# Designing a nanobody against a CENP-V/GFA protein

The target is a CENP-V/GFA domain-containing protein from Rhodobacterales.

Target sequence: MNSIVSGRCLCGASRYEFSNDVKFAIRCYCRDCQQISGGGHLPQIAVPSEAFSPRGNVKTYQTKSDAGNTVEVSFCGDCGSPLYKATSKMPDVKFLCAGSLAVDLVDEPFQKVFEDCRRVWDM

Starting nanobody, numbered sequentially along the chain: QVQLVESGGGLVQAGGSLRLSCAASGRAFDDYIMGWFRQAPGKERESVAAISTEGSLTHYADSVKGRFTISRDNSKNTVYLQMNSLKPEDTAVYYCAALDTRRYYRSEEDLYWGQGTQVTVSS

Structure prediction before any mutation:
């Protein structure tokens, strides 16, 4: 039963479900993704927005990218766990924080992007 | 933990219809992704349909699209499979399955299963 997949925050108060239709998977080293993850990079998968359904105590922070696109970061309002993000550049996709997934959907390393921003302590 | 009991199976002529029901007991039914599987003699068990916790997402095997409809009623702790335009190839034991979205899972062995109900479609 991998046709519908779920994810959750650390405390369980915030969850999401989506159709298992992963468009691509990336491991982003940009500064914003470092701050979102709290680490050296953010592994994330892209799924269709229309096949994505969040629930629970989800809070959203809105900001702008360097290119002027609206970026929305969604996280649990109770525990702060990052869950997913959206960008006005790609409105038909949600980017799911891979650490919040209930199952591994991609069995190969994620493609690295913005690797020139990688911290000296990160891989 | 959830317990699942299927009903509504039987013998039907090709072109006919049946409606399967799966009654769930236990707590937190609305946290479960629900699905129907089937197993024909000598074949591997296969996914037929799945429905998200609140019914916003559904998925169907290609062989049943347009003929079968999965639905759920969380107030009655019940999931349904409406089977129309039945074919002899639909003959199988049909199983209700539940996936607890509050937990991490790795495979179909993490699903809760009913005992199954026989559907036989005569030509």
């Amino acid at each position: 039963m991998n046709s519908i997949v779920s994810g959750r925050c650390l405390c369980g108060a915030s969850r999401y479900e989506f159709s298992n239709d992963v468009k691509f998977a990336i491991r982003c080293y940009c500064r914003d993704c470092q701050q979102i993850s709290g680490g050296g990079h953010l592994p994330q998968i892209a799924v269709p927005s229309e096949a994505f359904s969040p629930r629970g105590n989800v809070k959203t922070y809105q900001t702008k990218s360097d290119a002027g696109n609206t970026v929305e970061v969604s996280f649990c309002g109770d525990c702060g766990s990052p869950l997913y993000k959206a960008t006005s550049k790609m409105p038909d996709v949600k980017f799911l924080c891979a650490g919040s997934l209930a199952v591994d959907l991609v069995d190969e390393p994620f493609q690295k992007v913005f690797e020139d921003c990688r911290r000296v302590w990160d891989m | 933990q959830v317990q699942l009991v299927e009903s509504g199976g039987g013998l039907v002529q090709a072109g006919g219809s049946l409606r399967l029901s799966c009654a769930a007991s236990g707590r937190a039914f609305d946290d479960y992704i629900m699905g129907w599987f089937r197993q024909a003699p000598g074949k591997e068990r296969e996914s037929v349909a799945a429905i998200s916790t609140e019914g916003s997402l559904t998925h169907y095997a290609d062989s049943v699209k347009g003929r079968f409809t999965i639905s759920r009623d969380n107030s009655k702790n019940t999931v349904y499979l409406q089977m129309n335009s039945l074919k002899p190839e639909d003959t199988a034991v049909y199983y209700c399955a539940a996936l607890d979205t509050r937990r991490y899972y790795r495979s179909e062995e993490d699903l809760y299963w009913g005992q199954g109900t026989q559907v036989t479609v005569s030509s």

All structures and binding outcomes here are computed, with no experiment behind them.

1. If D30S were the only difference from the starting design, our template, would binding remain the same? Prediction: yes, roughly. In CDR1, Asp30 makes a backbone hydrogen bond to the target's Arg55, which serine only grazes. That bond seems to count for little. The template stays.

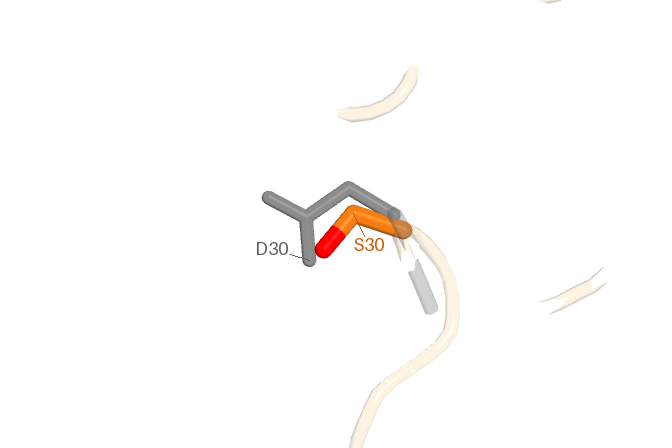
D30S, with no target residue near enough to draw; close-ups show old side chains in gray, new ones in orange and target residues in blue. In every panel, a dashed line is a polar contact in that particular model; some don't hold up in repeat predictions, and the text doesn't count them.

2. How does L57I affect the thermodynamic favourability of binding? Prediction: it is essentially unaffected, so the template stays. In CDR2, Leu57 rests against the target's Glu17, Phe18 and Ala51. Isoleucine also reaches Ile4, Phe52 and Ser53, but the wider contact brings no clear gain.

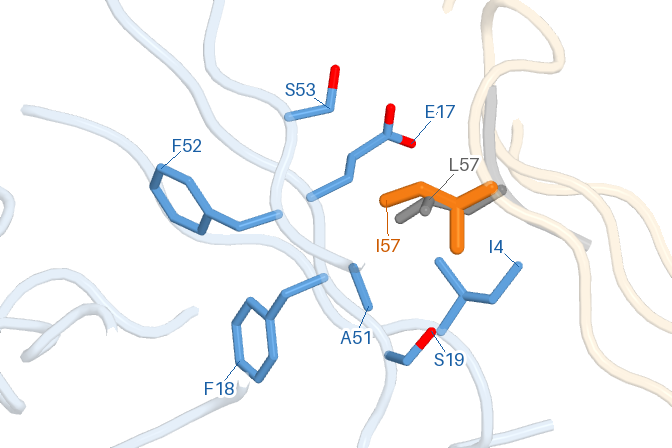
L57I beside target residues including Ile4, Glu17, Phe18 and Ala51.

3. Is R103G worth synthesizing for tighter binding? Prediction: probably not; binding looks unchanged. Arg103 in CDR3 only brushes the target's Ala102, so removing its side chain presumably costs little. The swap is not kept.

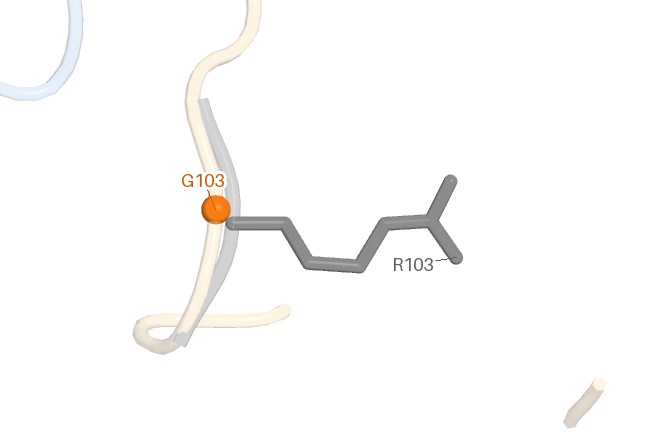
R103G, with no target residue near enough to draw.

4. What is the expected effect of S52A? Prediction: it enhances binding. This CDR2 position shifts its contact from the target's Ile4 to Glu17. The binder's Leu57 and His59 now meet Ile4, and its Ile33 meets Val5, though some contacts elsewhere lapse. Dropping the hydroxyl may let the loop settle better against this nonpolar patch. The candidate becomes the template.

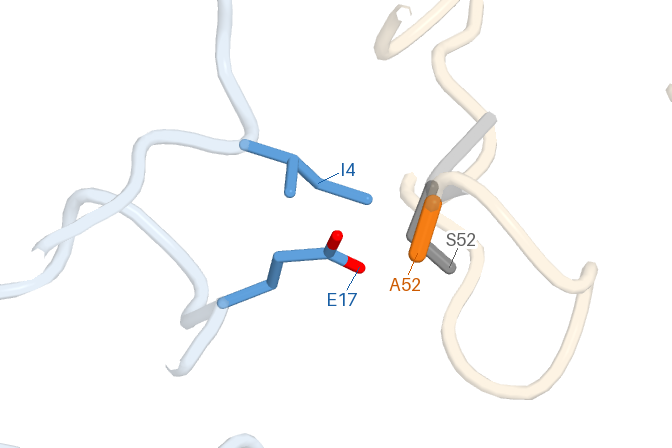
S52A with the target's Ile4 and Glu17.

5. Does L57F+Y105Q help or hurt? Prediction: it hurts badly and is dropped. Phe57 touches more of the target than leucine did. In CDR3, however, Gln105 keeps only a backbone bond to the target's Ala102, losing tyrosine's hydrogen bonds to Ser6 and its packing against Val5, Ala102 and Val103. The salt bridge from binder Glu54 to target Arg55 also breaks. Either swap could contribute.

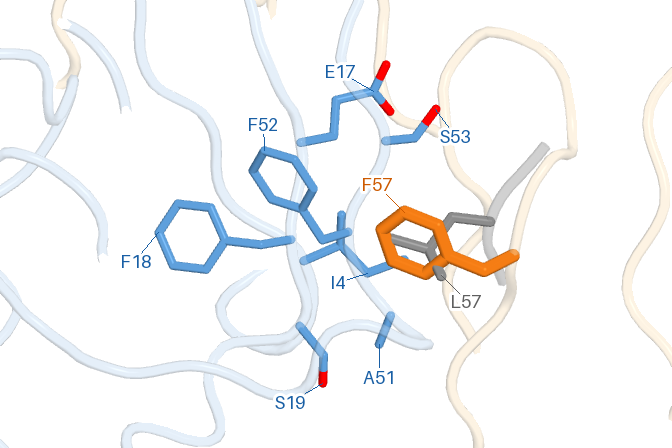
L57F beside target residues including Ile4, Phe18, Ala51 and Phe52.

6. With R103I as the only change, would binding remain the same? Prediction: no, it would decrease. Like arginine, isoleucine hardly meets the target's Ala102, but the binder's Tyr105 loses a hydrogen bond to target Ser6. Since glycine was tolerated, the branched side chain may be disturbing the loop. The template stays.

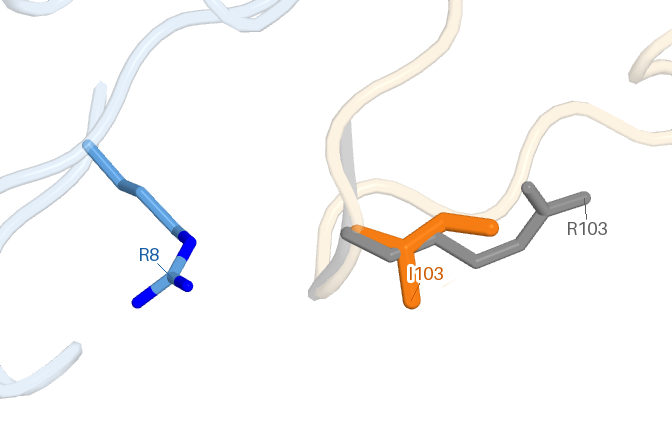
R103I with the target's Arg8.

7. How does L57R+E108D affect the favourability of binding? Prediction: it falls sharply, and the pair is dropped. In the template, Leu57 lies against the target's Ile4, Phe18 and Ala51, while Glu108 in CDR3 touches Met1 and hydrogen-bonds to its backbone. The candidate cannot be placed reliably, so any explanation, such as charge on a nonpolar patch or a shortened acid, is conjecture.

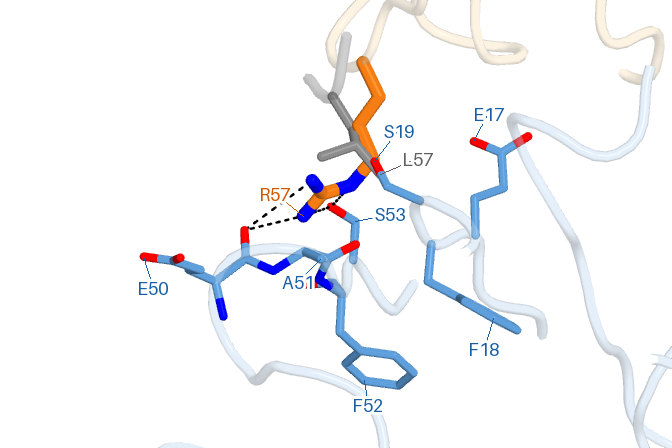
L57R beside target residues including Glu17, Phe18, Glu50 and Ala51.

8. Is S56A+L99A worth making? Prediction: no, it probably binds worse. Ala56 in CDR2 lacks the hydroxyl to bond with the target's Ser53. In CDR3, Leu99 skimmed the target's Asn2 and Ile4, whereas alanine contacts Met1. The binder's Leu57 and Tyr105 also lose some contacts. The swaps' effects cannot be separated, and neither is kept.

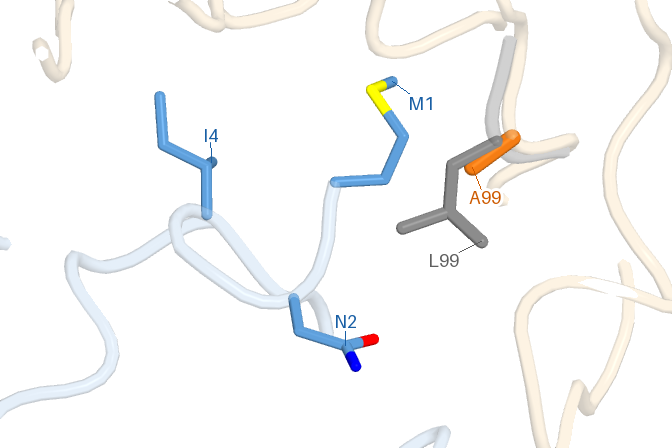
L99A with the target's Met1, Asn2 and Ile4.

9. What should we expect from T53F+R102K? Prediction: greatly diminished binding. In CDR2, Phe53 leans on the target's Arg55 but loses threonine's side-chain hydrogen bonds to Glu17 and Arg55. In CDR3, Lys102 retains a backbone bond to the target's Arg8 but brings positive charge near Arg15. The binder's Glu54 and Ser56 lose their polar links too. Lost bonds and repulsion may both matter. The template stays.

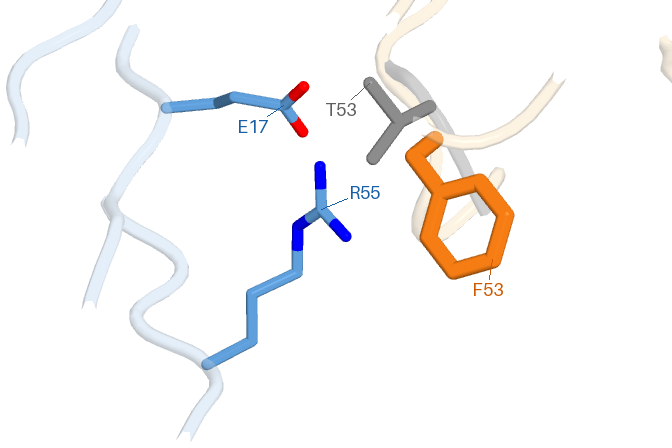
T53F with the target's Glu17 and Arg55.

10. Does A50P+Y105M help or hurt? Prediction: it hurts severely and is dropped. Ala50 in CDR2 sat against the target's Ile4, and Tyr105 bonded to Ser6. Proline could distort the backbone and methionine has no hydroxyl, but no trustworthy arrangement emerges to show what happens.

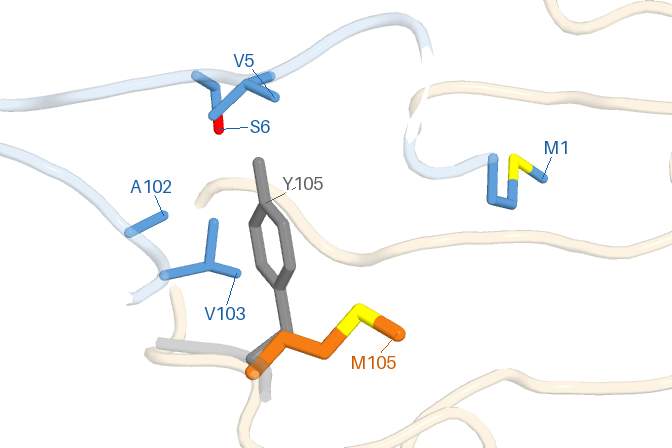
Y105M with the target's Met1, Val5, Ser6, Ala102 and Val103.

11. Would binding remain the same with Y105N alone? Prediction: no, it would decrease. Asparagine preserves the backbone bond to the target's Ala102 but loses the Ser6 bonds and all of tyrosine's packing. This single swap suggests that the large side chain itself matters. Tyr105 stays.

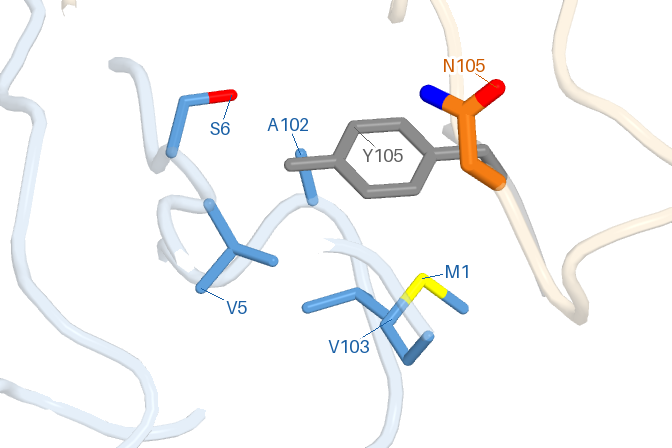
Y105N with the target's Met1, Val5, Ser6, Ala102 and Val103.

12. How does R103M+Y105F affect the favourability of binding? Prediction: it goes down. Met103 remains at the fringe of the interface. Phe105 contacts the target's Met1 and Val103 and keeps the Ala102 backbone bond, but no longer bonds to Ser6. Tyrosine's hydroxyl may therefore matter, although Met103 could share the cost. Neither swap is kept.

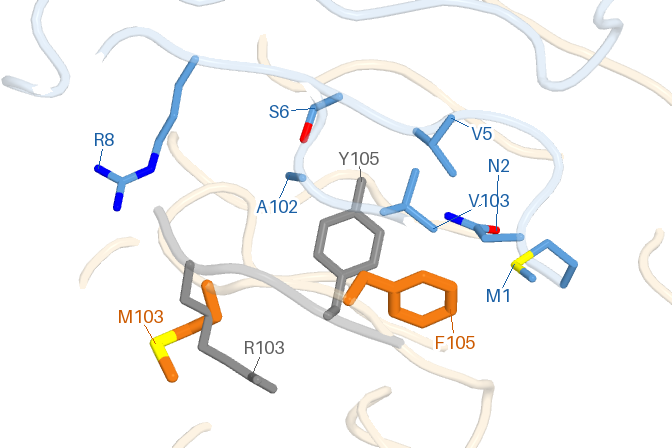
R103M+Y105F beside target residues including Met1, Ser6, Arg8, Ala102 and Val103.

13. Is D30W worth synthesizing? Prediction: no, it probably binds much worse. Tryptophan presses against the target's Arg55, which Asp30 scarcely reaches in this template. Meanwhile the binder's Ile33 leaves target Val5, and its Leu57 and His59 leave Ile4. As serine was tolerated, bulk here may push the binder out of position. The template stays.

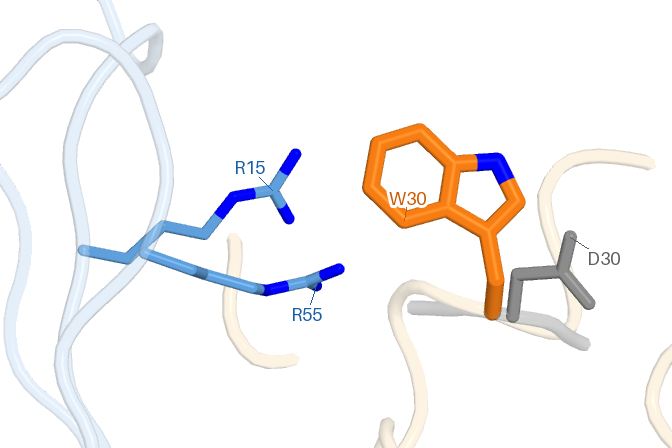
D30W with the target's Arg15 and Arg55.

14. What is the expected effect of E54L? Prediction: it diminishes binding. Leucine in CDR2 still touches the target's Arg55 but cannot form glutamate's salt bridge, and packing on Ile4 and Val5 thins. Nonpolar contact seems a poor substitute for the charge pair. Glu54 stays.

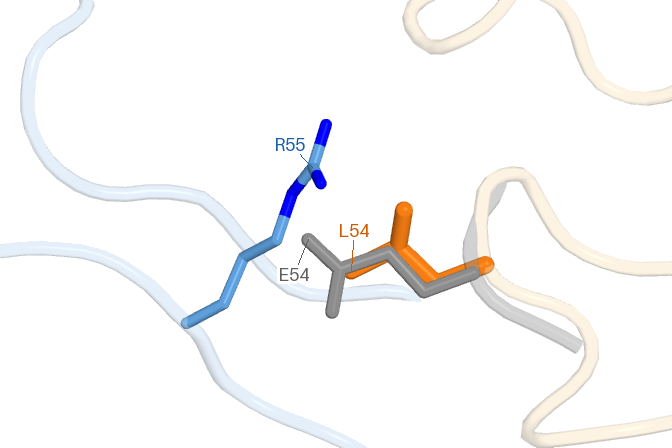
E54L with the target's Arg55.

15. Does Y104D help or hurt? Prediction: it helps. In CDR3, aspartate keeps tyrosine's contact with the target's Ala102 and adds a salt bridge to Arg8. The binder's Arg103 gains a backbone hydrogen bond to that same arginine. Matching its positive charge probably explains the gain. This candidate becomes the template.

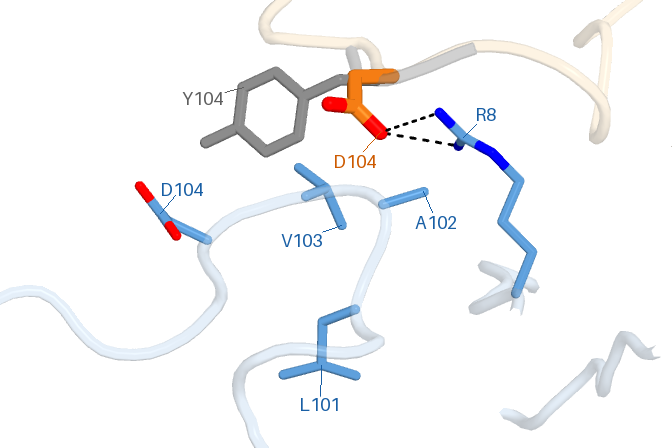
Y104D with the target's Arg8, Leu101, Ala102, Val103 and Asp104.

16. Would binding remain the same with D31Q+R103W? Prediction: no, it would decrease steeply. In CDR1, Asp31 forms salt bridges with the target's Arg15 and Arg55; neutral glutamine manages only a hydrogen bond to Arg15. Trp103 loses the backbone bond to the target's Arg8, and Tyr105 loses a bond to Ser6. Both swaps plausibly contribute, and both are dropped.

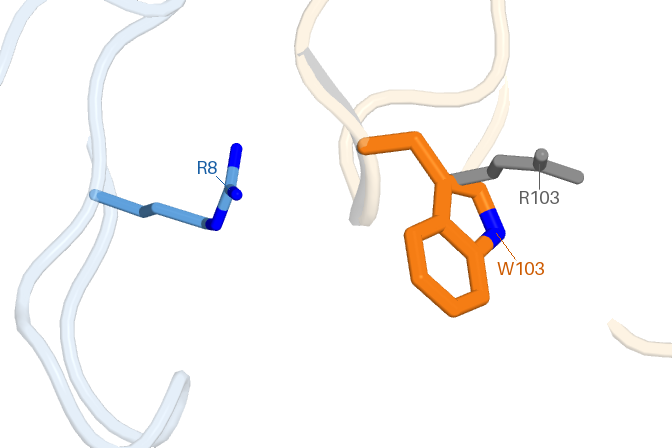
R103W with the target's Arg8.

17. How does S56Y+R103K affect the favourability of binding? Prediction: it goes down. Tyr56 gives up serine's hydrogen bond to the target's Ser53 and finds no stable partner, while Lys103 preserves the backbone bond to Arg8. The contacts point to position 56, though the pair cannot prove it. The template stays.

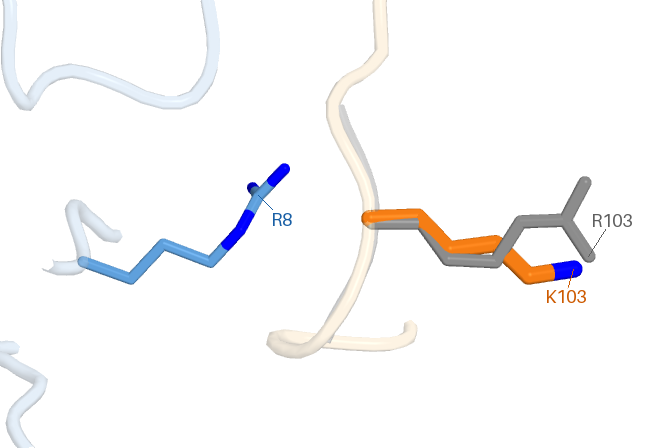
R103K with the target's Arg8.

18. Is T101V+S107G worth making? Prediction: yes, it likely binds better. Both positions lie in CDR3. Valine keeps threonine's contact with the target's Ser6 and trades a hydrogen bond to Arg15 for packing against it. Ser107 had no lasting contact, and glycine just brushes the target's Asn2. Nonpolar fit or loop flexibility may help, but neither swap can take the credit alone. Both are kept.

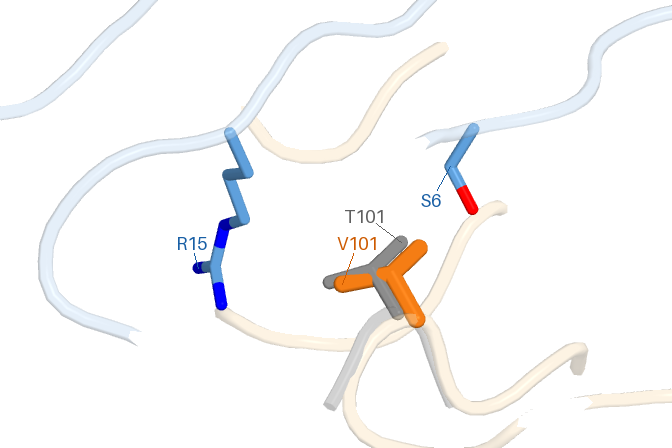
T101V with the target's Ser6 and Arg15.

The best design carries S52A+T101V+Y104D+S107G. Its modelled interface is confident, and it is predicted to bind far better than the starting nanobody.

Final sequence: QVQLVESGGGLVQAGGSLRLSCAASGRAFDDYIMGWFRQAPGKERESVAAIATEGSLTHYADSVKGRFTISRDNSKNTVYLQMNSLKPEDTAVYYCAALDVRRDYRGEEDLYWGQGTQVTVSS

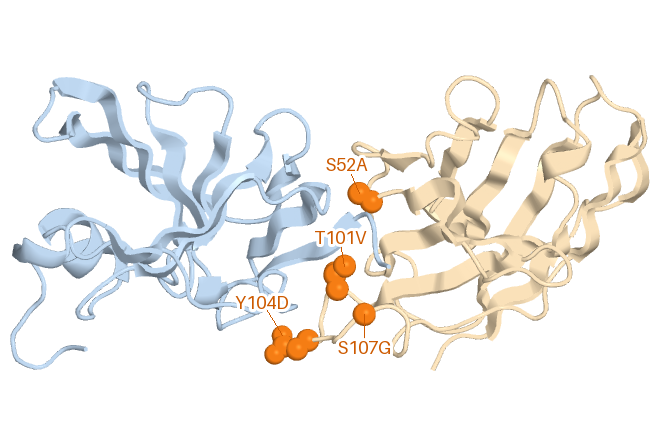
The final complex, with the target in pale blue, the binder in pale orange and side chains that differ from the start as orange spheres.

What does this target want? The predictions favor acidic binder residues facing its arginines: Asp31 at Arg15, Glu54 at Arg55 and Asp104 at Arg8. They favor hydroxyls on the binder's Thr53 and Ser56, bonding to target Glu17, Arg55 and Ser53. Binder position 105 does best as tyrosine, which bonds to the target's Ser6 while packing against Ala102 and Val103.

Around the target's Ile4, Val5 and Glu17, the models favor compact nonpolar binder residues: Ile33, Ala50, Ala52 and leucine or isoleucine at 57. Val101 and Gly107 are supported only as a pair.

The predictions argue against tryptophan at binder position 30, isoleucine at 103, leucine at 54 and replacing Tyr105. Paired swaps also caution against neutralizing Asp31 or putting aromatic rings at 53 and 56. Extra contact alone does not ensure better predicted binding.